# Side-chain chemistry at a nanobody interface with acyl carrier protein

A surface that mixes oily side chains, charges and exposed backbone poses a chemical problem: a binder has to cover the nonpolar parts without leaving buried polar groups unpartnered. The site studied here, spanning helices and loops of an acyl carrier protein from Bacillota, was such a surface. Every structure and outcome below came from computation, and no binding was measured.

Target: MQDVFDQVSRIVARILRVEESRVRPDSRFKQDLGADSINLVEIAMAIEQEFDITLEDEEVANITTVDAAVSYILRRT

Starting nanobody: QVQLVESGGGSVQAGGSLRLSCVASGDTLGISLVGWFRQAPGKEREGVAALWIVSLYTYYADSVKGRFTVSLDNAKNTVYLQMNSLKPEDTALYYCAAGDPNASGSLDPSQYAYWGQGTQVTVSA

This is the structural model for those sequences.
Amino acid sequence: MQDVFDQVSRIVARILRVEESRVRPDSRFKQDLGADSINLVEIAMAIEQEFDITLEDEEVANITTVDAAVSYILRRT
Amino acid sequence: QVQLVESGGGSVQAGGSLRLSCVASGDTLGISLVGWFRQAPGKEREGVAALWIVSLYTYYADSVKGRFTVSLDNAKNTVYLQMNSLKPEDTALYYCAAGDPNASGSLDPSQYAYWGQGTQVTVSA
Repeated sequence: MQDVFDQVSRIVARILRVEESRVRPDSRFKQDLGADSINLVEIAMAIEQEFDITLEDEEVANITTVDAAVSYILRRT
Repeated sequence: QVQLVESGGGSVQAGGSLRLSCVASGDTLGISLVGWFRQAPGKEREGVAALWIVSLYTYYADSVKGRFTVSLDNAKNTVYLQMNSLKPEDTALYYCAAGDPNASGSLDPSQYAYWGQGTQVTVSA
């Protein structure tokens, strides 16, 4: 469970070019970490590859924080 | 629906310790965040401590850092608040609250959907 948070945090930090320590469960991708729409696509693709899952567009639309992404992954794996 | 029940409140003298418990029951699968809040008479409810269940990140109000510790016992569906070095200004009704993964302020009461009834903590000088 914590492993998934750490893996997502590394993906997010790498793609957004922020320190991993800035990535918190309540961090919002856009408002807090500065992601644009291209960054969000890159993060989604990296998550699909890392966890061997498919991200459904309707459910992804409701994912605004890092912990929401982690929770979604845990339900799908 | 989620039910939260606090316990462990009481009266202690300044410098003493108490441990509060928050037991969650019902449909807990959507709960990612548990927070402790307090409200003294005539004051606004304020965040004290919070714990993110998956990542285990913790957050504390500045006024309690180093004195209070939040922890989780997964086996019992219970979150604890260990309160050490208590002061008279810690006197308040303490609430346990739960939030979902999209909460964006760990100590912000508006981000919490489920609330317990509260347990009173009284600290005498």

Numbering runs sequentially along each chain, without an antibody scheme. All changes were made in the binder, each on the current lead, which was initially the starting nanobody.

## 1. S104→P + S106→P + D108→S

In CDR3, S104 lay against target R28, S106 hydrogen-bonded to target D26, and D108 had no lasting contact. Adding these changes should make binding weaker. The variant had no reliable predicted placement. Proline removes serine's hydroxyl and restricts the backbone, so the pair may have distorted the loop, but the three effects were inseparable.

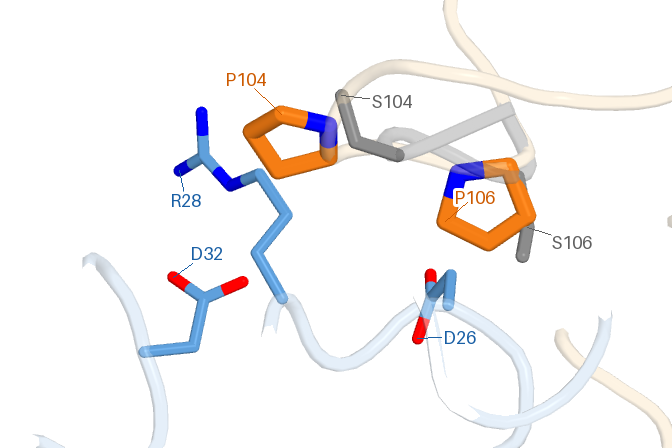
S104→P and S106→P with target D26, R28 and D32; old side chains are gray, new ones orange and target residues blue. These views use one predicted model apiece and draw its polar contacts as dashes; the description keeps to bonds found in a majority of the models.

## 2. S32→G + Y57→R

S32 in CDR1 hydrogen-bonded to target D67 and S71, while Y57 in CDR2 rested on target F5, R24 and P25. This variant's predicted engagement faded, and its position was uncertain. Glycine has no hydroxyl to offer, and arginine would bring positive charge near target R24. Either could have been responsible.

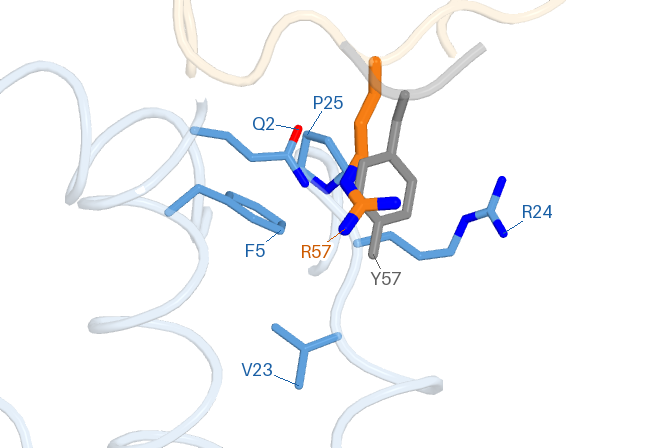
Y57→R with target F5, R24 and P25.

## 3. Y57→H

This design changed only the tyrosine covering target F5, R24 and P25. The binder was predicted to grip more loosely than the current lead. No dependable complex emerged. Histidine is aromatic too, but its smaller, more polar ring probably covered the phenylalanine and proline less well.

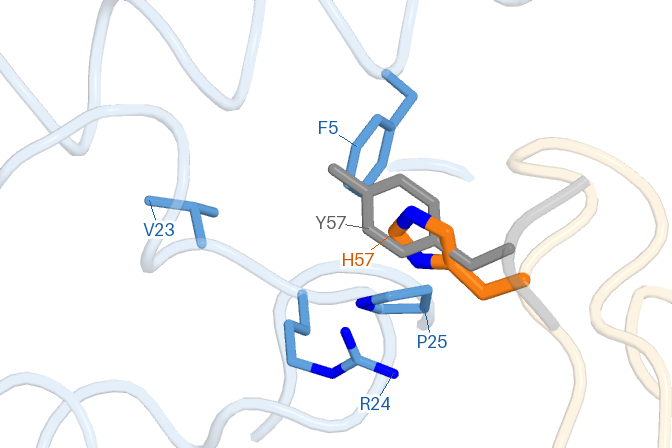
Y57→H with target F5, V23, R24 and P25.

## 4. G30→W

G30 in CDR1 had no persistent contact with the target. The predicted effect on binding was about nil, and the current lead stayed. Tryptophan found no regular partner either, suggesting room for bulk here but little for it to do in this design.

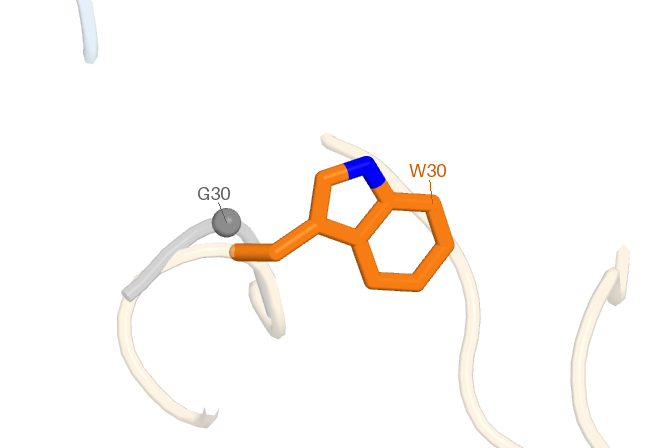
G30→W, with no target residue near enough to draw.

## 5. V54→M + Y57→I + A103→H

V54 in CDR2 touched target M1 and L74, Y57 covered target F5, R24 and P25, and A103 in CDR3 grazed target D26 and T65. Together the changes were expected to weaken binding. The binding arrangement was unresolved. Isoleucine is hydrophobic but lacks tyrosine's flat face, a plausible cost, though the other changes may have contributed.

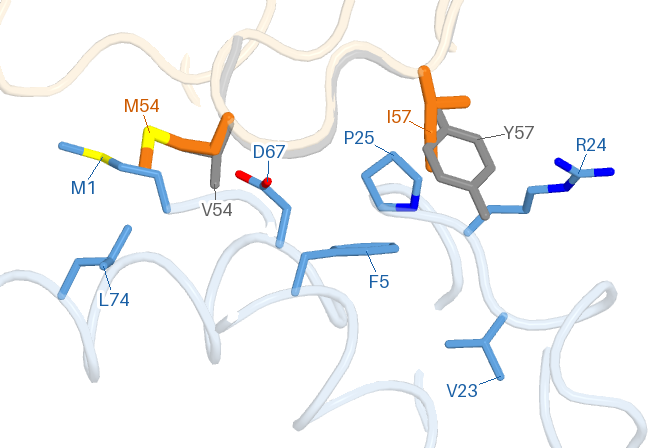
Y57→I and V54→M with target M1, F5, R24, P25 and L74.

## 6. Y57→K + Y59→V

Y57 sat on target F5, R24 and P25, and nearby Y59 both leaned on and hydrogen-bonded to target D26. Modelled engagement declined, with no trustworthy placement. Losing both rings probably reduced coverage of this target loop, and valine could not replace the hydrogen bond.

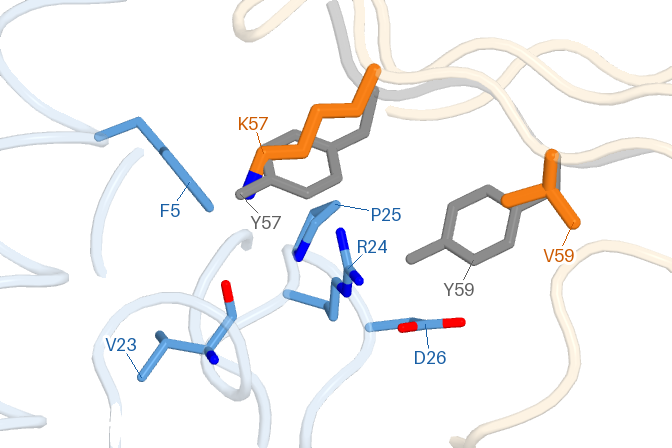
Y57→K and Y59→V with target F5, R24, P25 and D26.

## 7. Y57→H + Y59→R + N102→D

The tyrosines contacted target F5 and R24 through D26. N102 in CDR3 hydrogen-bonded to the backbone of target N62, T64 and T65, with a further bond to T64. The computed grip was looser than the current lead's, and the orientation uncertain. Y57→H had already been unfavorable alone, so little could be concluded about the other changes.

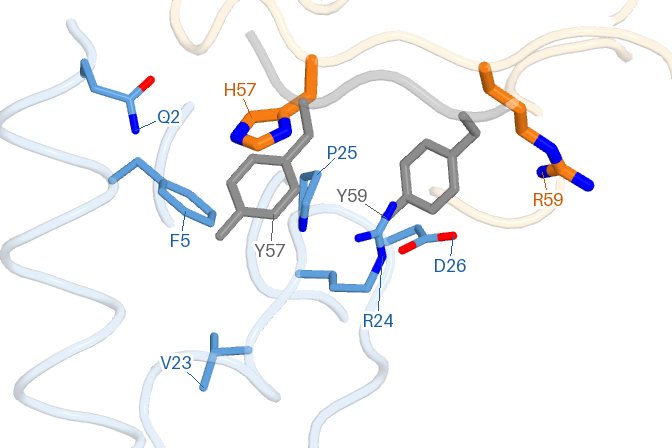
Y57→H and Y59→R with target F5, R24, P25 and D26.

## 8. A103→L + S106→L

A103 brushed target D26 and T65, and S106 hydrogen-bonded to D26. Predicted binding moved downward. No convincing complex formed in the model. The leucines may have crowded this polar patch or shielded the aspartate from water without giving it a partner.

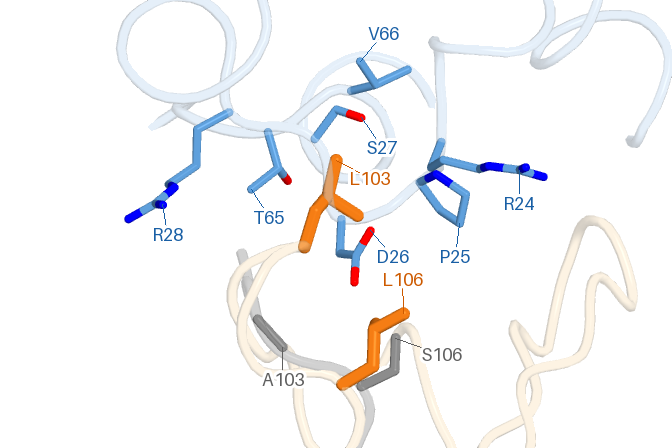
A103→L and S106→L with target D26, R28 and T65.

## 9. G30→W + V54→I

G30 lacked a stable contact, while V54 lay against target M1 and L74. Adding this pair should make binding tighter, and it became the current lead.

I54 kept both contacts and reached target V70, W30 settled against target R75, and binder S55 gained a backbone hydrogen bond to target Q2. Isoleucine's extra carbon probably filled the nonpolar patch better. Since G30→W alone had been neutral, V54→I seemed important, but the two may have cooperated.

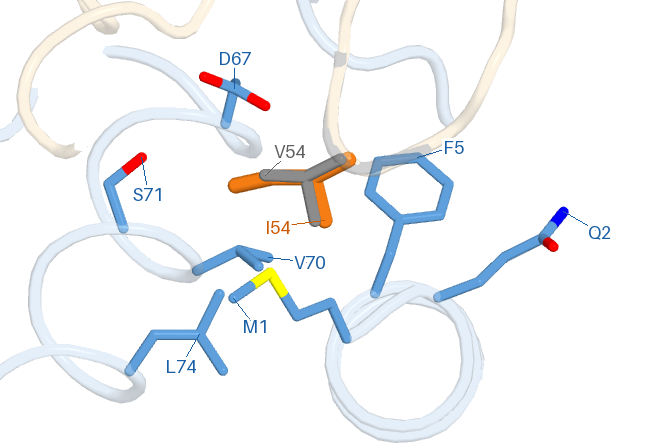
V54→I with target M1, V70 and L74.

## 10. I54→A

I54 was nestled against target M1, V70 and L74. The alanine variant's predicted engagement fell sharply, leaving no reliable placement. A lone methyl group probably could not span these residues, supporting a need for nonpolar bulk here.

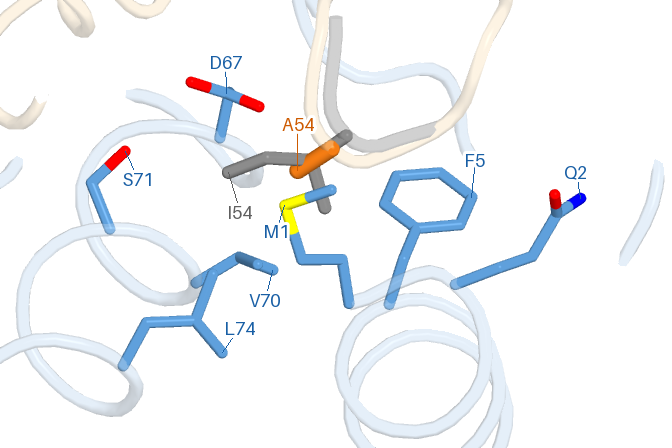
I54→A with target M1, V70 and L74.

## 11. S104→H

S104 rested against target R28. With histidine there, the binder was predicted to grip far more tightly, and this design became the current lead.

H104 still contacted R28. Binder N102 gained packing against target T64, while binder S32 lost its bond to target S71. A ring may give arginine a broader surface to lie on, although these modest contact differences did not explain so large a gain.

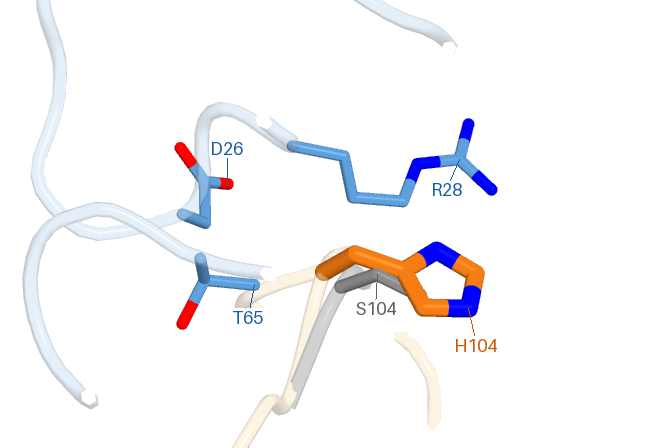
S104→H with target D26, R28 and T65.

## 12. S32→D + Y57→H + H104→L

S32 hydrogen-bonded to target D67, Y57 covered target F5, R24 and P25, and H104 lay on target R28. Predicted binding went steeply downward, and the variant could not be placed with confidence. Aspartate could have repelled D67, leucine removed the ring beside R28, and Y57→H was already suspect. Their shares were unknown.

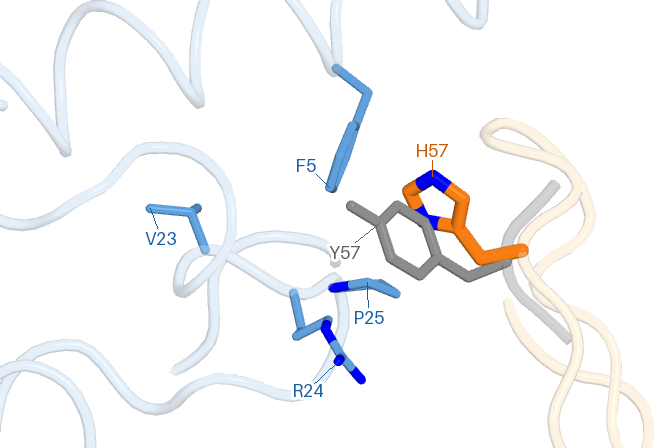
Y57→H with target F5, R24 and P25.

## 13. Y59→R + N102→S

Y59 now hydrogen-bonded to target R24 and D26, while N102 bonded to the backbone of target N62, T64 and T65 and nestled against I63 and T64. These changes were expected to make binding much weaker. No dependable arrangement emerged. Serine was probably too short to reproduce the amide's network, though arginine near target R24 may also have hurt.

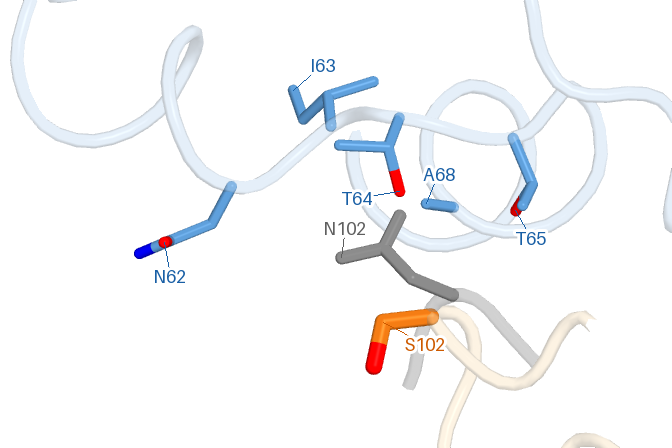
N102→S with target N62, I63, T64 and T65.

## 14. L56→G + G105→R + S106→P

L56 skimmed target Q2, G105 skimmed target D26, and S106 hydrogen-bonded to D26. The variant's modelled engagement intensified, making it the current lead.

G56 and R105 had no consistent contacts, and P106 only grazed D26. Binder H104 gained a hydrogen bond to target R28 and binder S32 regained its bond to target S71, while binder Y59 lost its bonds to target R24 and D26. The benefit may have come indirectly through loop shape, with no single change isolated. Proline at 106, also present in design 1, was evidently tolerable in this setting.

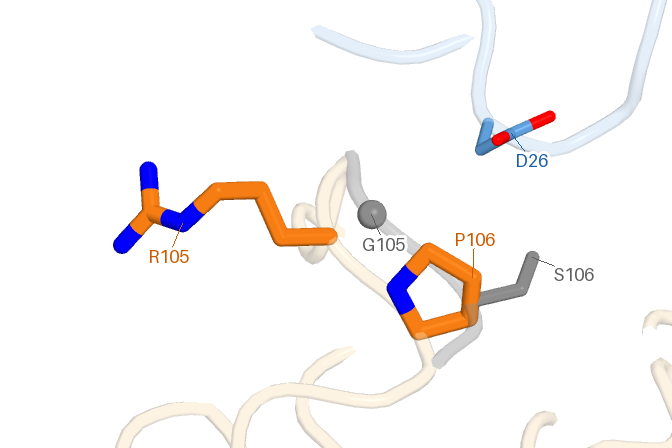
S106→P and G105→R with target D26.

## 15. N102→M

N102 hydrogen-bonded to the backbone of target N62, T64 and T65, and also bonded to and pressed against T64 itself. The predicted grip was far looser than the current lead's, with no credible placement. Methionine lacks the amide's donor and acceptor, so it probably left the target's backbone unpartnered.

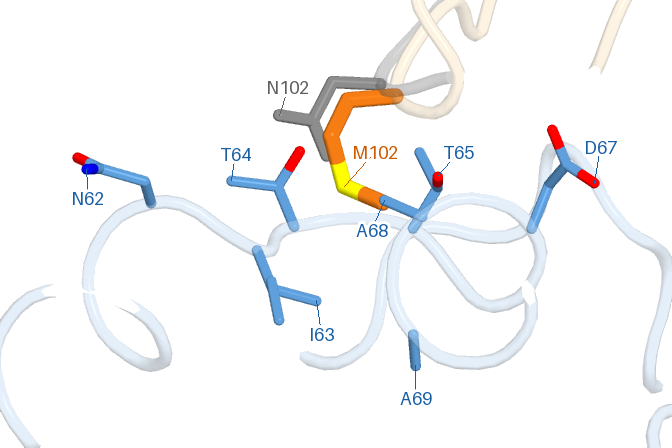
N102→M with target N62, T64 and T65.

## 16. A103→R

A103 made only glancing contact with target D26 and T65. Computed binding headed sharply downward. R103 merely brushed D26, forming no salt bridge, and binder S32 lost its bond to target S71. The long side chain may have disturbed the loop, but the contacts left the size of the drop unexplained.

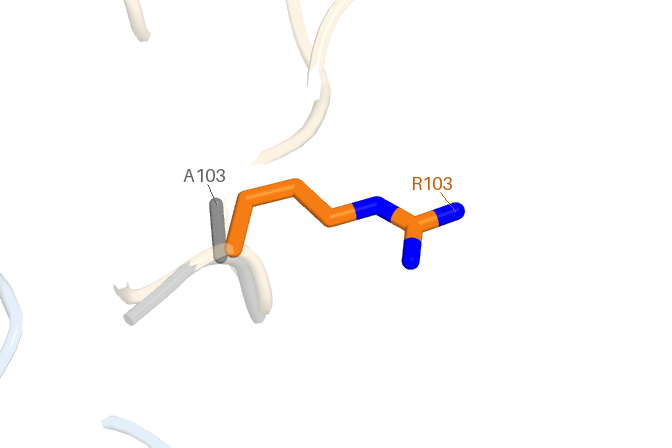
A103→R, with no target residue near enough to draw.

## 17. W52→Y + P101→E

W52 in CDR2 covered target P25, D26 and D67. P101 in CDR3 touched target A68 and made a backbone hydrogen bond to target T65. Adding the pair should make binding much weaker.

Y52 kept the same partners. E101 kept proline's contacts and added packing on target D67 and S71, a backbone bond to A68 and a salt bridge to R75. Binder Y59 regained its bonds to target R24 and D26. However, binder W30 left target R75, and binder N102 lost its packing on target T64 and its bond to the T65 backbone. Those losses, a smaller ring or reduced loop rigidity may have outweighed the new contacts.

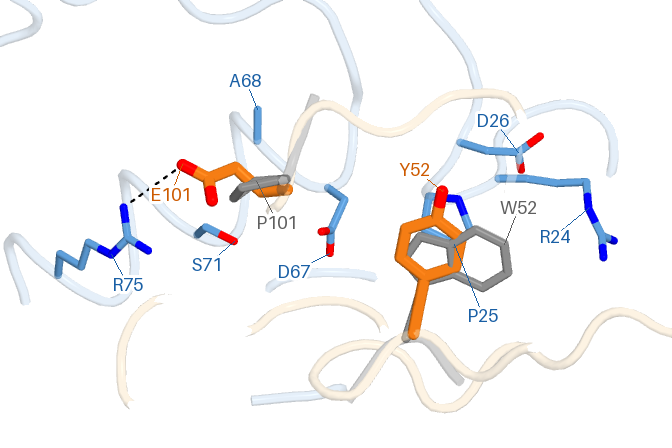
P101→E and W52→Y with target P25, D26, D67, A68 and R75.

## The best design and what the target wants

Design 14 was the best overall, carrying G30→W + V54→I + L56→G + S104→H + G105→R + S106→P. It was predicted to bind far better than the start, through a confidently modelled interface.

Final nanobody: QVQLVESGGGSVQAGGSLRLSCVASGDTLWISLVGWFRQAPGKEREGVAALWIISGYTYYADSVKGRFTVSLDNAKNTVYLQMNSLKPEDTALYYCAAGDPNAHRPLDPSQYAYWGQGTQVTVSA

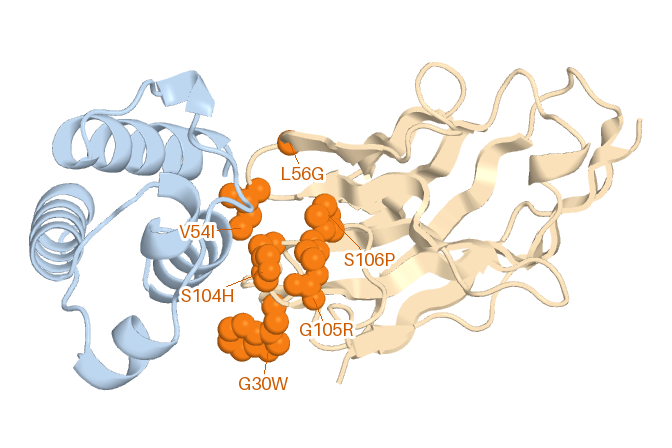
The final complex, with the target pale blue, the binder pale orange and side chains differing from the start as orange spheres.

The predictions favored a branched hydrophobe, isoleucine, at binder 54 against target M1, V70 and L74, and tyrosine at 57 over target F5, R24 and P25. They favored asparagine at 102 to pair with the backbone of target N62, T64 and T65, and histidine at 104 beside target R28. Single changes supported each of these choices.

Evidence was less direct for the other binder contacts: the S32 hydroxyl at target D67 and S71, W52 over P25, D26 and D67, S55 at Q2 and F5, and P101 at T65 and A68. Binder W30 reached target R75 only after V54→I joined it.

The predictions argued against shrinking binder 54, replacing Y57, removing the amide at 102 or enlarging A103, most clearly to arginine. Additional contacts, even a salt bridge, did not guarantee better predicted binding.